# Fitting a minibinder to a Bacteroidota NMN adenylyltransferase

The starting design is a 77-residue minibinder that lays a helix and a strand against its target, a sequence from the bifunctional DNA-binding transcriptional repressor/NMN adenylyltransferase of Bacteroidota. Every structure and binding effect here is computed, not measured.

Target: MDIKLPIKIGITGPESTGKTWLAEQLATYFKTDYTPEYAREYLLKLNRPYSYDDVIEIAKNQWEMINKQQTNNSKVLIYDTEMLVIYVWLIYKYKKCPQWIIDAFHNQSIDLYLLCYPDIEWNYDPLRENPDDRMELFNIYENELIKAKKNYIIVTQQLEQRFANVLNYLKNNYPYIF

Starting design: QARYQLSADPTEPELAAMRFIRDEALANGLEVVLNPEDGYSFTLEEIERMMEVARERGDEEALRIFEEMRARVLAAQ

Folding the sequences together gives this model.
Amino acid sequence: MDIKLPIKIGITGPESTGKTWLAEQLATYFKTDYTPEYAREYLLKLNRPYSYDDVIEIAKNQWEMINKQQTNNSKVLIYDTEMLVIYVWLIYKYKKCPQWIIDAFHNQSIDLYLLCYPDIEWNYDPLRENPDDRMELFNIYENELIKAKKNYIIVTQQLEQRFANVLNYLKNNYPYIF
Amino acid sequence: QARYQLSADPTEPELAAMRFIRDEALANGLEVVLNPEDGYSFTLEEIERMMEVARERGDEEALRIFEEMRARVLAAQ
């Protein structure tokens, strides 16, 4: 049986669930980079409230970044978010999403989704920052992954254990990337 | 082995069952892994175990969902 390389790993889920930290740990471990979330750069430069059209612009750029061909020796490609995050963002906030973004989620070439569970706590009291929305969003993410028949695992626990659990799963299921 | 196969377009009861299974697994420190190559399917034993958990928690809605799933597995044998 042919081994598929590189293995493309998408890190997804609600905000404040440690997605970028996990992307950094995986990239460091595999001695590679990760594709960053375009929304962060875009919104930091925006000096007005964002609109629906801004999210569409973010979507176009994120899609381009996901489709950029990488030909280095890396056995794994790591994506700090992907098109599901944008789909959930548009549906949750605006109750609509262009079909091409829905198609992009279904067609994006990601082999394994790491769905980050909202169990990471801050030095502050994040429960006062509306944690119920994070669990509601998590369920939406999971439902869409199931409906789209995506291969995923749920990533839980605190930072170091979270990373260790992901590595263990990868060793068992994708040993050839080590 | 007779298994309950998740619908191609999962229903709201099926999604609720998935959430119940997820929450039970997480409460017991188990990893949750969902692989579409298995078709998101459950054995009769797994369903009956979830019925027991639902009973212990007094979750009558979850119990009804798993009872229906069990009935469909048994009817297919």

Residues numbered above 100 below belong to the target, and the rest to the binder. On the binder's first helix, L15 and M18 rest against I146, R19 against N139, and L26 against Y117 and T156. R22 touches F138 and I154, hydrogen-bonds to N139 and forms a salt bridge with E142.

The binder's strand pairs with a target strand through backbone hydrogen bonds, V32 to I154 and L34 to Y152. Loop residues, including P10 and Y40, meet the target between I146 and N151.

## The paired strand and its approach

The first candidate swaps V to I at position 32, and the prediction is that binding stays about the same. The larger side chain still touches the target's I154, but the backbone hydrogen bond there disappears. Elsewhere, E31 gains a hydrogen bond to N165, while P36 leaves K150 and N151. Valine stays.

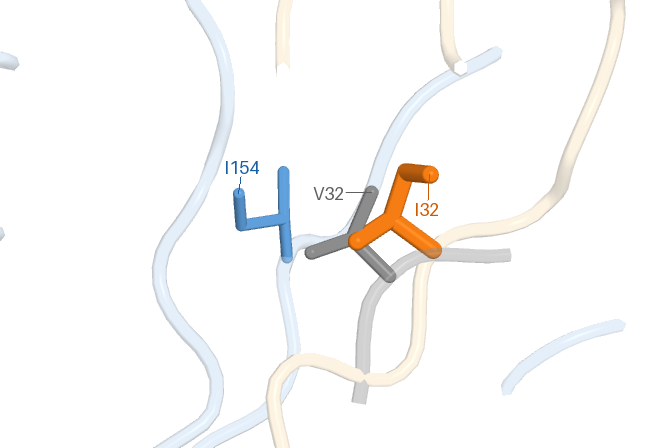
V to I at position 32 beside the target's I154, with the old side chain gray, the new one orange and the target blue. Here and below, any dashes link polar atoms that lie close in one sampled model; a bond that most other predictions lack is treated as absent in the text.

Predicted affinity after swapping V to Y at position 32 also turns out essentially unchanged. Tyrosine keeps the backbone bond and contact with I154 and also reaches Y152. The position seems to accept extra bulk without rewarding it, so the starting design stands.

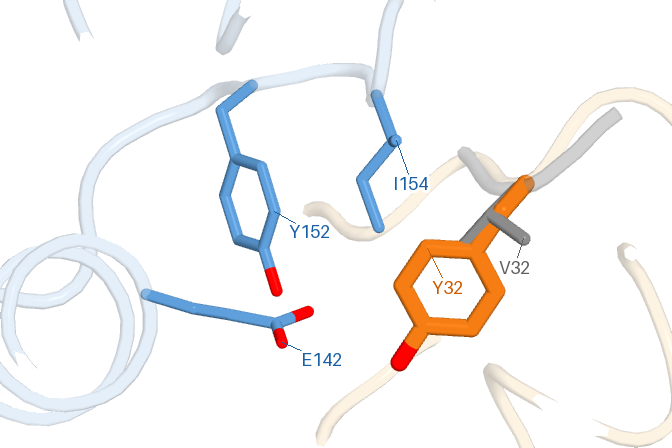
V to Y at position 32, with the target's E142, Y152 and I154.

Binding-wise, the candidate with E to Q at position 31 is predicted to be improved. In the loop just before the strand, glutamate has no steady target contact, whereas glutamine brushes I153, I154, N165 and Y169. A8 and P36 lose their contacts with K149. Dropping the charge may make it easier to sit beside this partly hydrophobic patch. This becomes the best design so far.

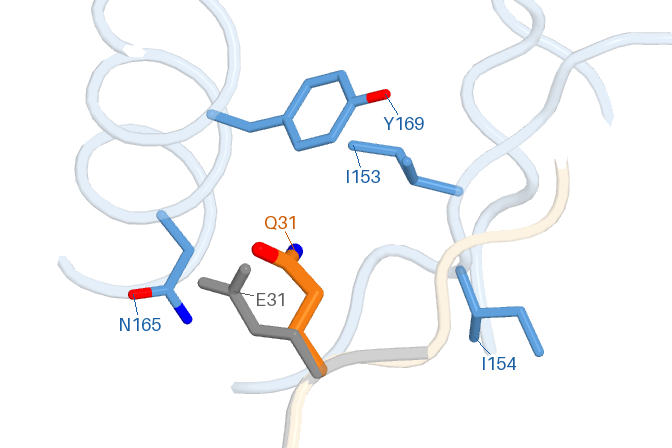
E to Q at position 31, with the target's I153, I154, N165 and Y169.

## Across the helix and strand

Swapping L to A at position 15 is expected to weaken binding sharply. Leucine reaches from the binder's helix to N143 and I146 on a target helix. With alanine, the binder cannot be placed reliably, which suggests that a methyl group is too small to cover this surface.

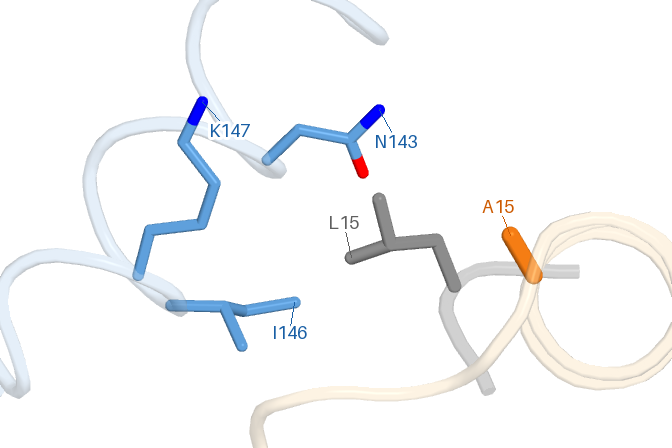
L to A at position 15, with the target's N143, I146 and K147.

Computed affinity following V to I at position 33 comes out lower. Both side chains lean from the strand onto I153 and Y169, and A8 regains its backbone hydrogen bond to K149. These contacts do not explain the decline, and valine stays.

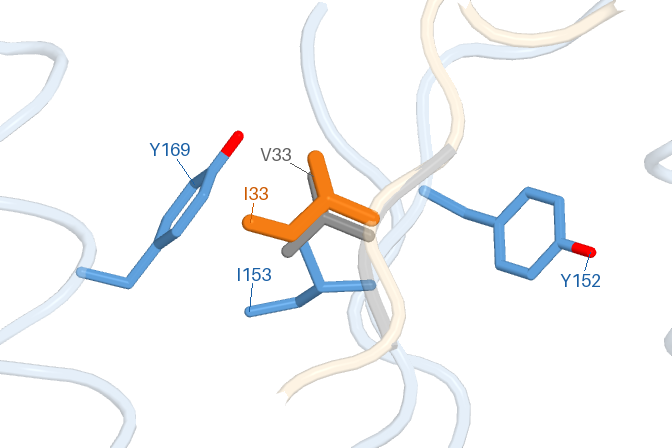
V to I at position 33, with the target's Y152, I153 and Y169.

For binding, the candidate with E to D at position 24 is modelled as about equal to the best design so far. Neither acidic side chain steadily touches the target from this helix position, so shortening it plausibly matters little. The swap is not kept.

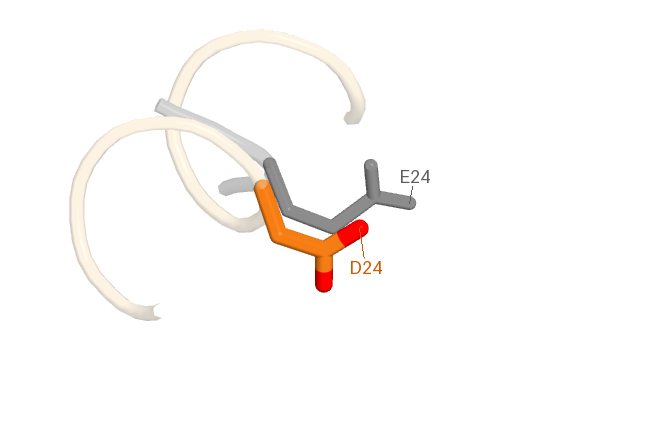
E to D at position 24, with no target residue close enough to draw.

The prediction for R to M at position 19 is much weaker binding. Methionine still lies against N139, and A8 and P36 recover contacts with K149. What goes missing is arginine's charged, polar tip, which may suit this polar stretch of target helix better than a hydrophobic chain.

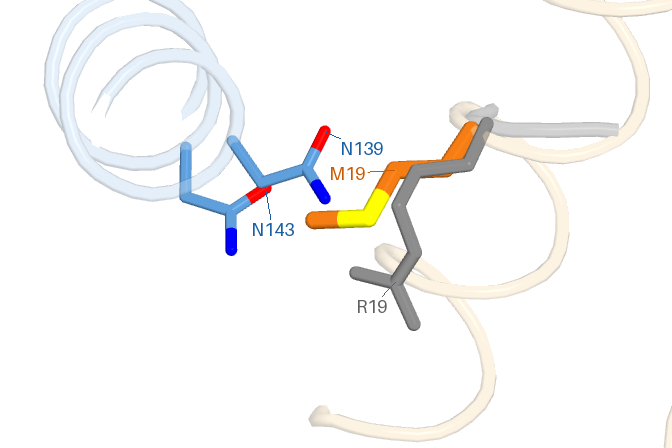
R to M at position 19, with the target's N139 and N143.

Modelled affinity after L to A at position 26 turns out far lower. Leucine meets the ring of Y117 in a target loop, and the alanine version has no dependable bound arrangement. A sizeable hydrophobic side chain probably helps hold this end of the helix down.

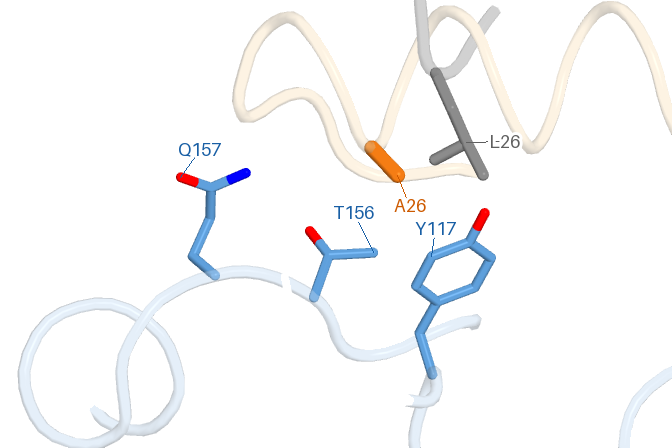
L to A at position 26, with the target's Y117, T156 and Q157.

Binding-wise, the candidate with N to H at position 35 is predicted to be impaired. Just past the strand, asparagine rests against N151. Histidine hydrogen-bonds to N151 and Y169, and A8 regains its bond to K149. New hydrogen bonds do not always repay the cost of displacing water, which may apply here. Asparagine stays.

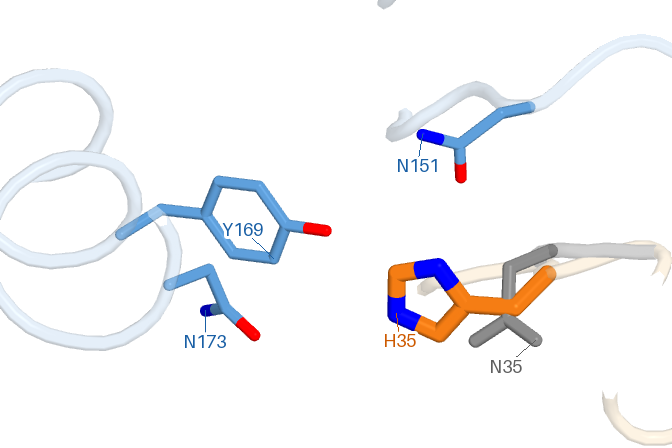
N to H at position 35, with the target's N151, Y169 and N173.

## The helix and its flanking loops

Swapping P to A at position 13 is expected to strengthen binding. Neither residue has a steady target contact, so the interface offers no direct explanation. Alanine favors helices and might help the start of this one settle. A13 joins Q31 in the best design so far.

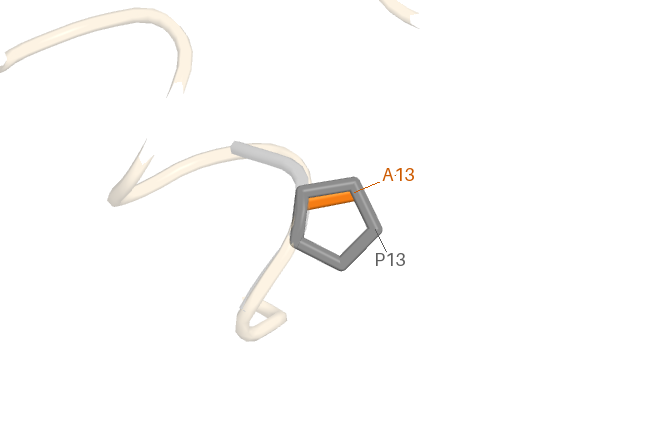
P to A at position 13, with no target residue near enough to show.

Predicted affinity following Q to I at position 31 is far lower. Glutamine grazes I153, N165 and Y169, while isoleucine presses on I153 and N165 and leaves Y169. L34 also picks up I146. Closer packing is apparently not enough, and a branched, nonpolar side chain may fit this loop poorly.

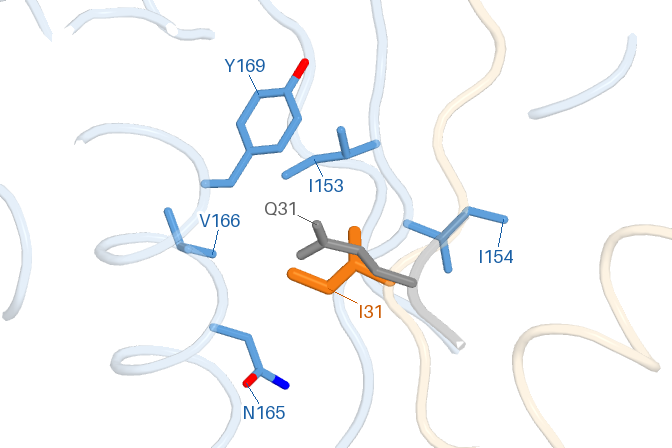
Q to I at position 31, with the target's I153, I154, N165, V166 and Y169.

In modelled binding, the candidate with L to Q at position 15 is badly impaired. Glutamine keeps N143 but loses I146, and S7 loses a backbone hydrogen bond to K149. New contacts from L26, L34 and P36 do not compensate. A polar amide is probably a poor partner for the hydrophobic I146.

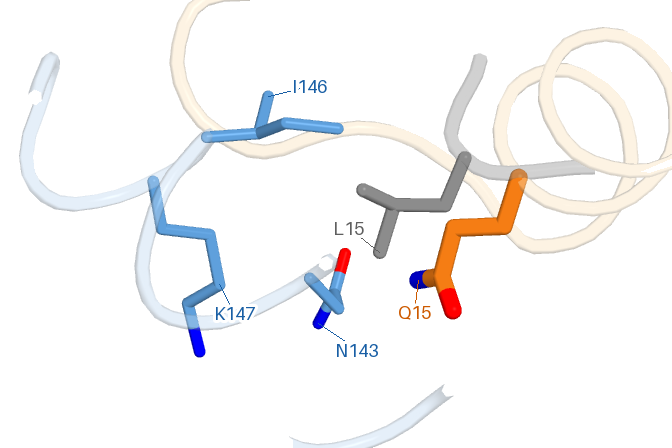
L to Q at position 15, with the target's N143, I146 and K147.

The prediction is that P to E at position 10 greatly weakens binding. Both residues touch K147, but S7 loses its bond to K149, and Y40 trades packing against I146 and K149 for a hydrogen bond to E142. P36 gains contact with K149. Proline's rigidity may keep these loops organized, and it stays.

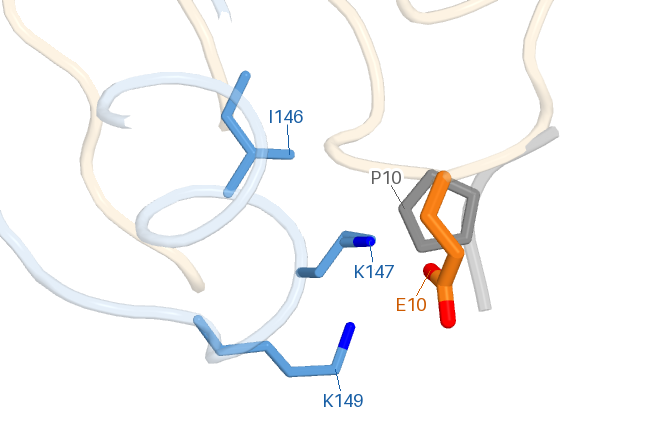
P to E at position 10, with the target's I146, K147 and K149.

Computed affinity after R to Q at position 19 turns out lower. Contact with N139 persists, and N35 gains one with N151. The loss is milder than methionine's was against an earlier design, consistent with a position that prefers polarity and does best with arginine's charge or reach.

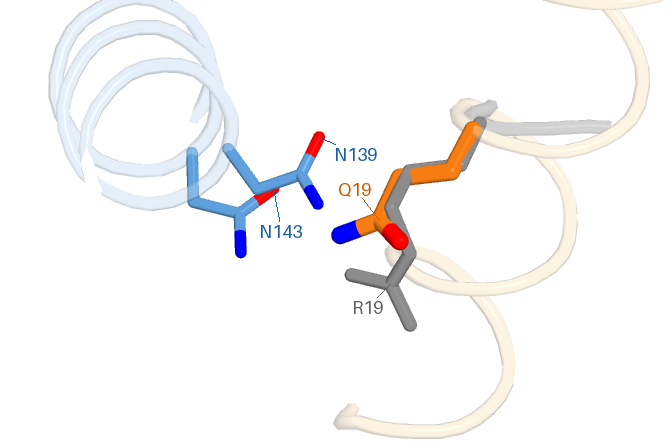
R to Q at position 19, with the target's N139 and N143.

Binding-wise, the candidate with L to M at position 15 is predicted to be much worse. Methionine touches N143 and I146 just as leucine does, so the contacts alone give no reason. Taken with alanine and glutamine, it suggests that leucine's branched shape matters along with its size and hydrophobicity.

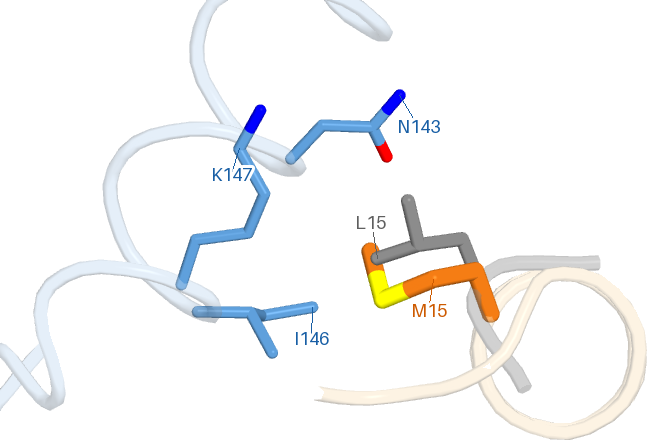
L to M at position 15, with the target's N143, I146 and K147.

Swapping Q to E at position 31, a return to the starting residue, is expected to weaken binding. Glutamate still skims Y169 but loses the light contacts with I153 and N165. This supports the idea that a neutral, polar side chain fits best here, and Q31 stays.

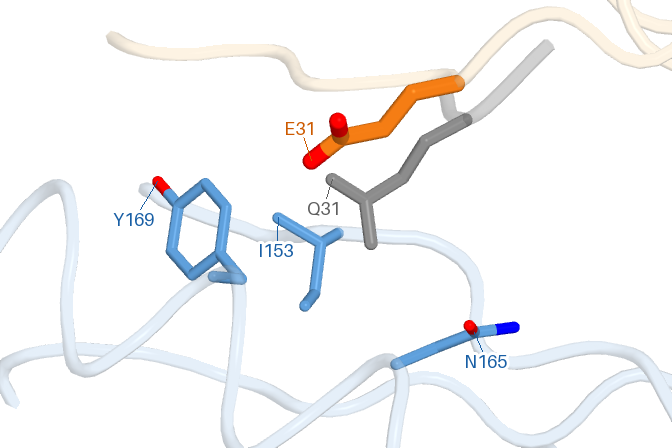
Q to E at position 31, with the target's I153, N165 and Y169.

## Beside the target's Y152 and N151

Predicted affinity following L to R at position 34 turns out higher. Arginine keeps both the backbone hydrogen bond and the packing with Y152, so no new contact explains the gain. Its long chain and positive tip may suit an aromatic neighbor while staying partly in water. R34 enters the best design so far.

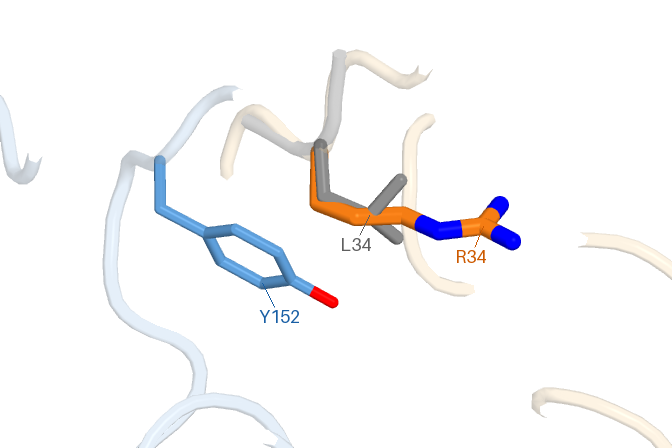
L to R at position 34, with the target's Y152.

For binding, the candidate with N to H at position 35, now on this updated design, is modelled as about unchanged. Both residues only graze N151, and histidine's earlier hydrogen bonds are absent. The swap's effect seems to depend on the surrounding design, and it is not kept.

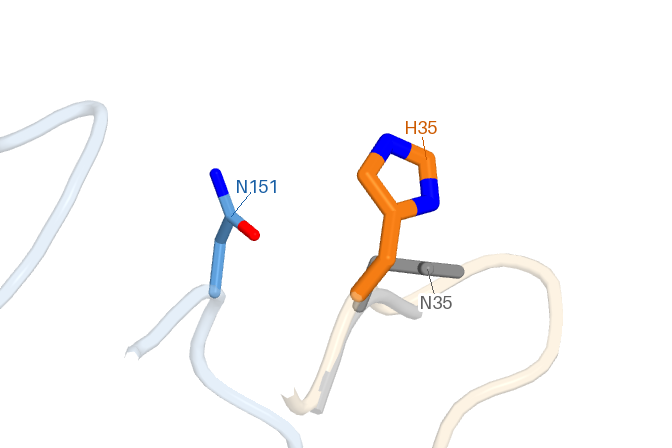
N to H at position 35, with the target's N151.

## The whole interface

The best design overall carries P to A at position 13, E to Q at position 31 and L to R at position 34. It is predicted to bind far better than the start, with a confidently modelled interface.

Final design: QARYQLSADPTEAELAAMRFIRDEALANGLQVVRNPEDGYSFTLEEIERMMEVARERGDEEALRIFEEMRARVLAAQ

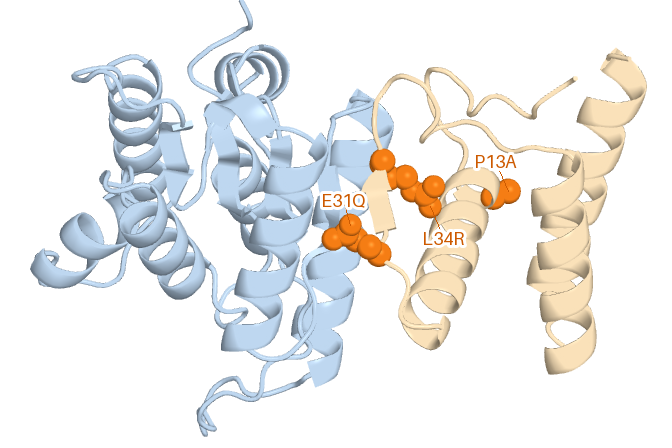
The final complex, with the target pale blue, the binder pale orange and the side chains that differ from the start as orange spheres.

The predictions favor a helix with leucine at 15 against the target's I146, leucine at 26 against Y117 and arginine at 19 beside N139. They prefer proline in the loop at 10 and alanine at 13. M18, R22 and Y40 also carry the interface, though no swap tests them.

Along the paired strand, they favor valine at 33 and arginine at 34, with neutral, polar glutamine leading in at 31. Position 32 tolerates larger hydrophobic side chains, and histidine at 35 offers no gain. The changes to avoid, by these predictions, are shrinking either helix leucine to alanine, putting a polar or more flexible chain at 15, removing the charge at 19, replacing P10 with glutamate, and placing glutamate or isoleucine at 31.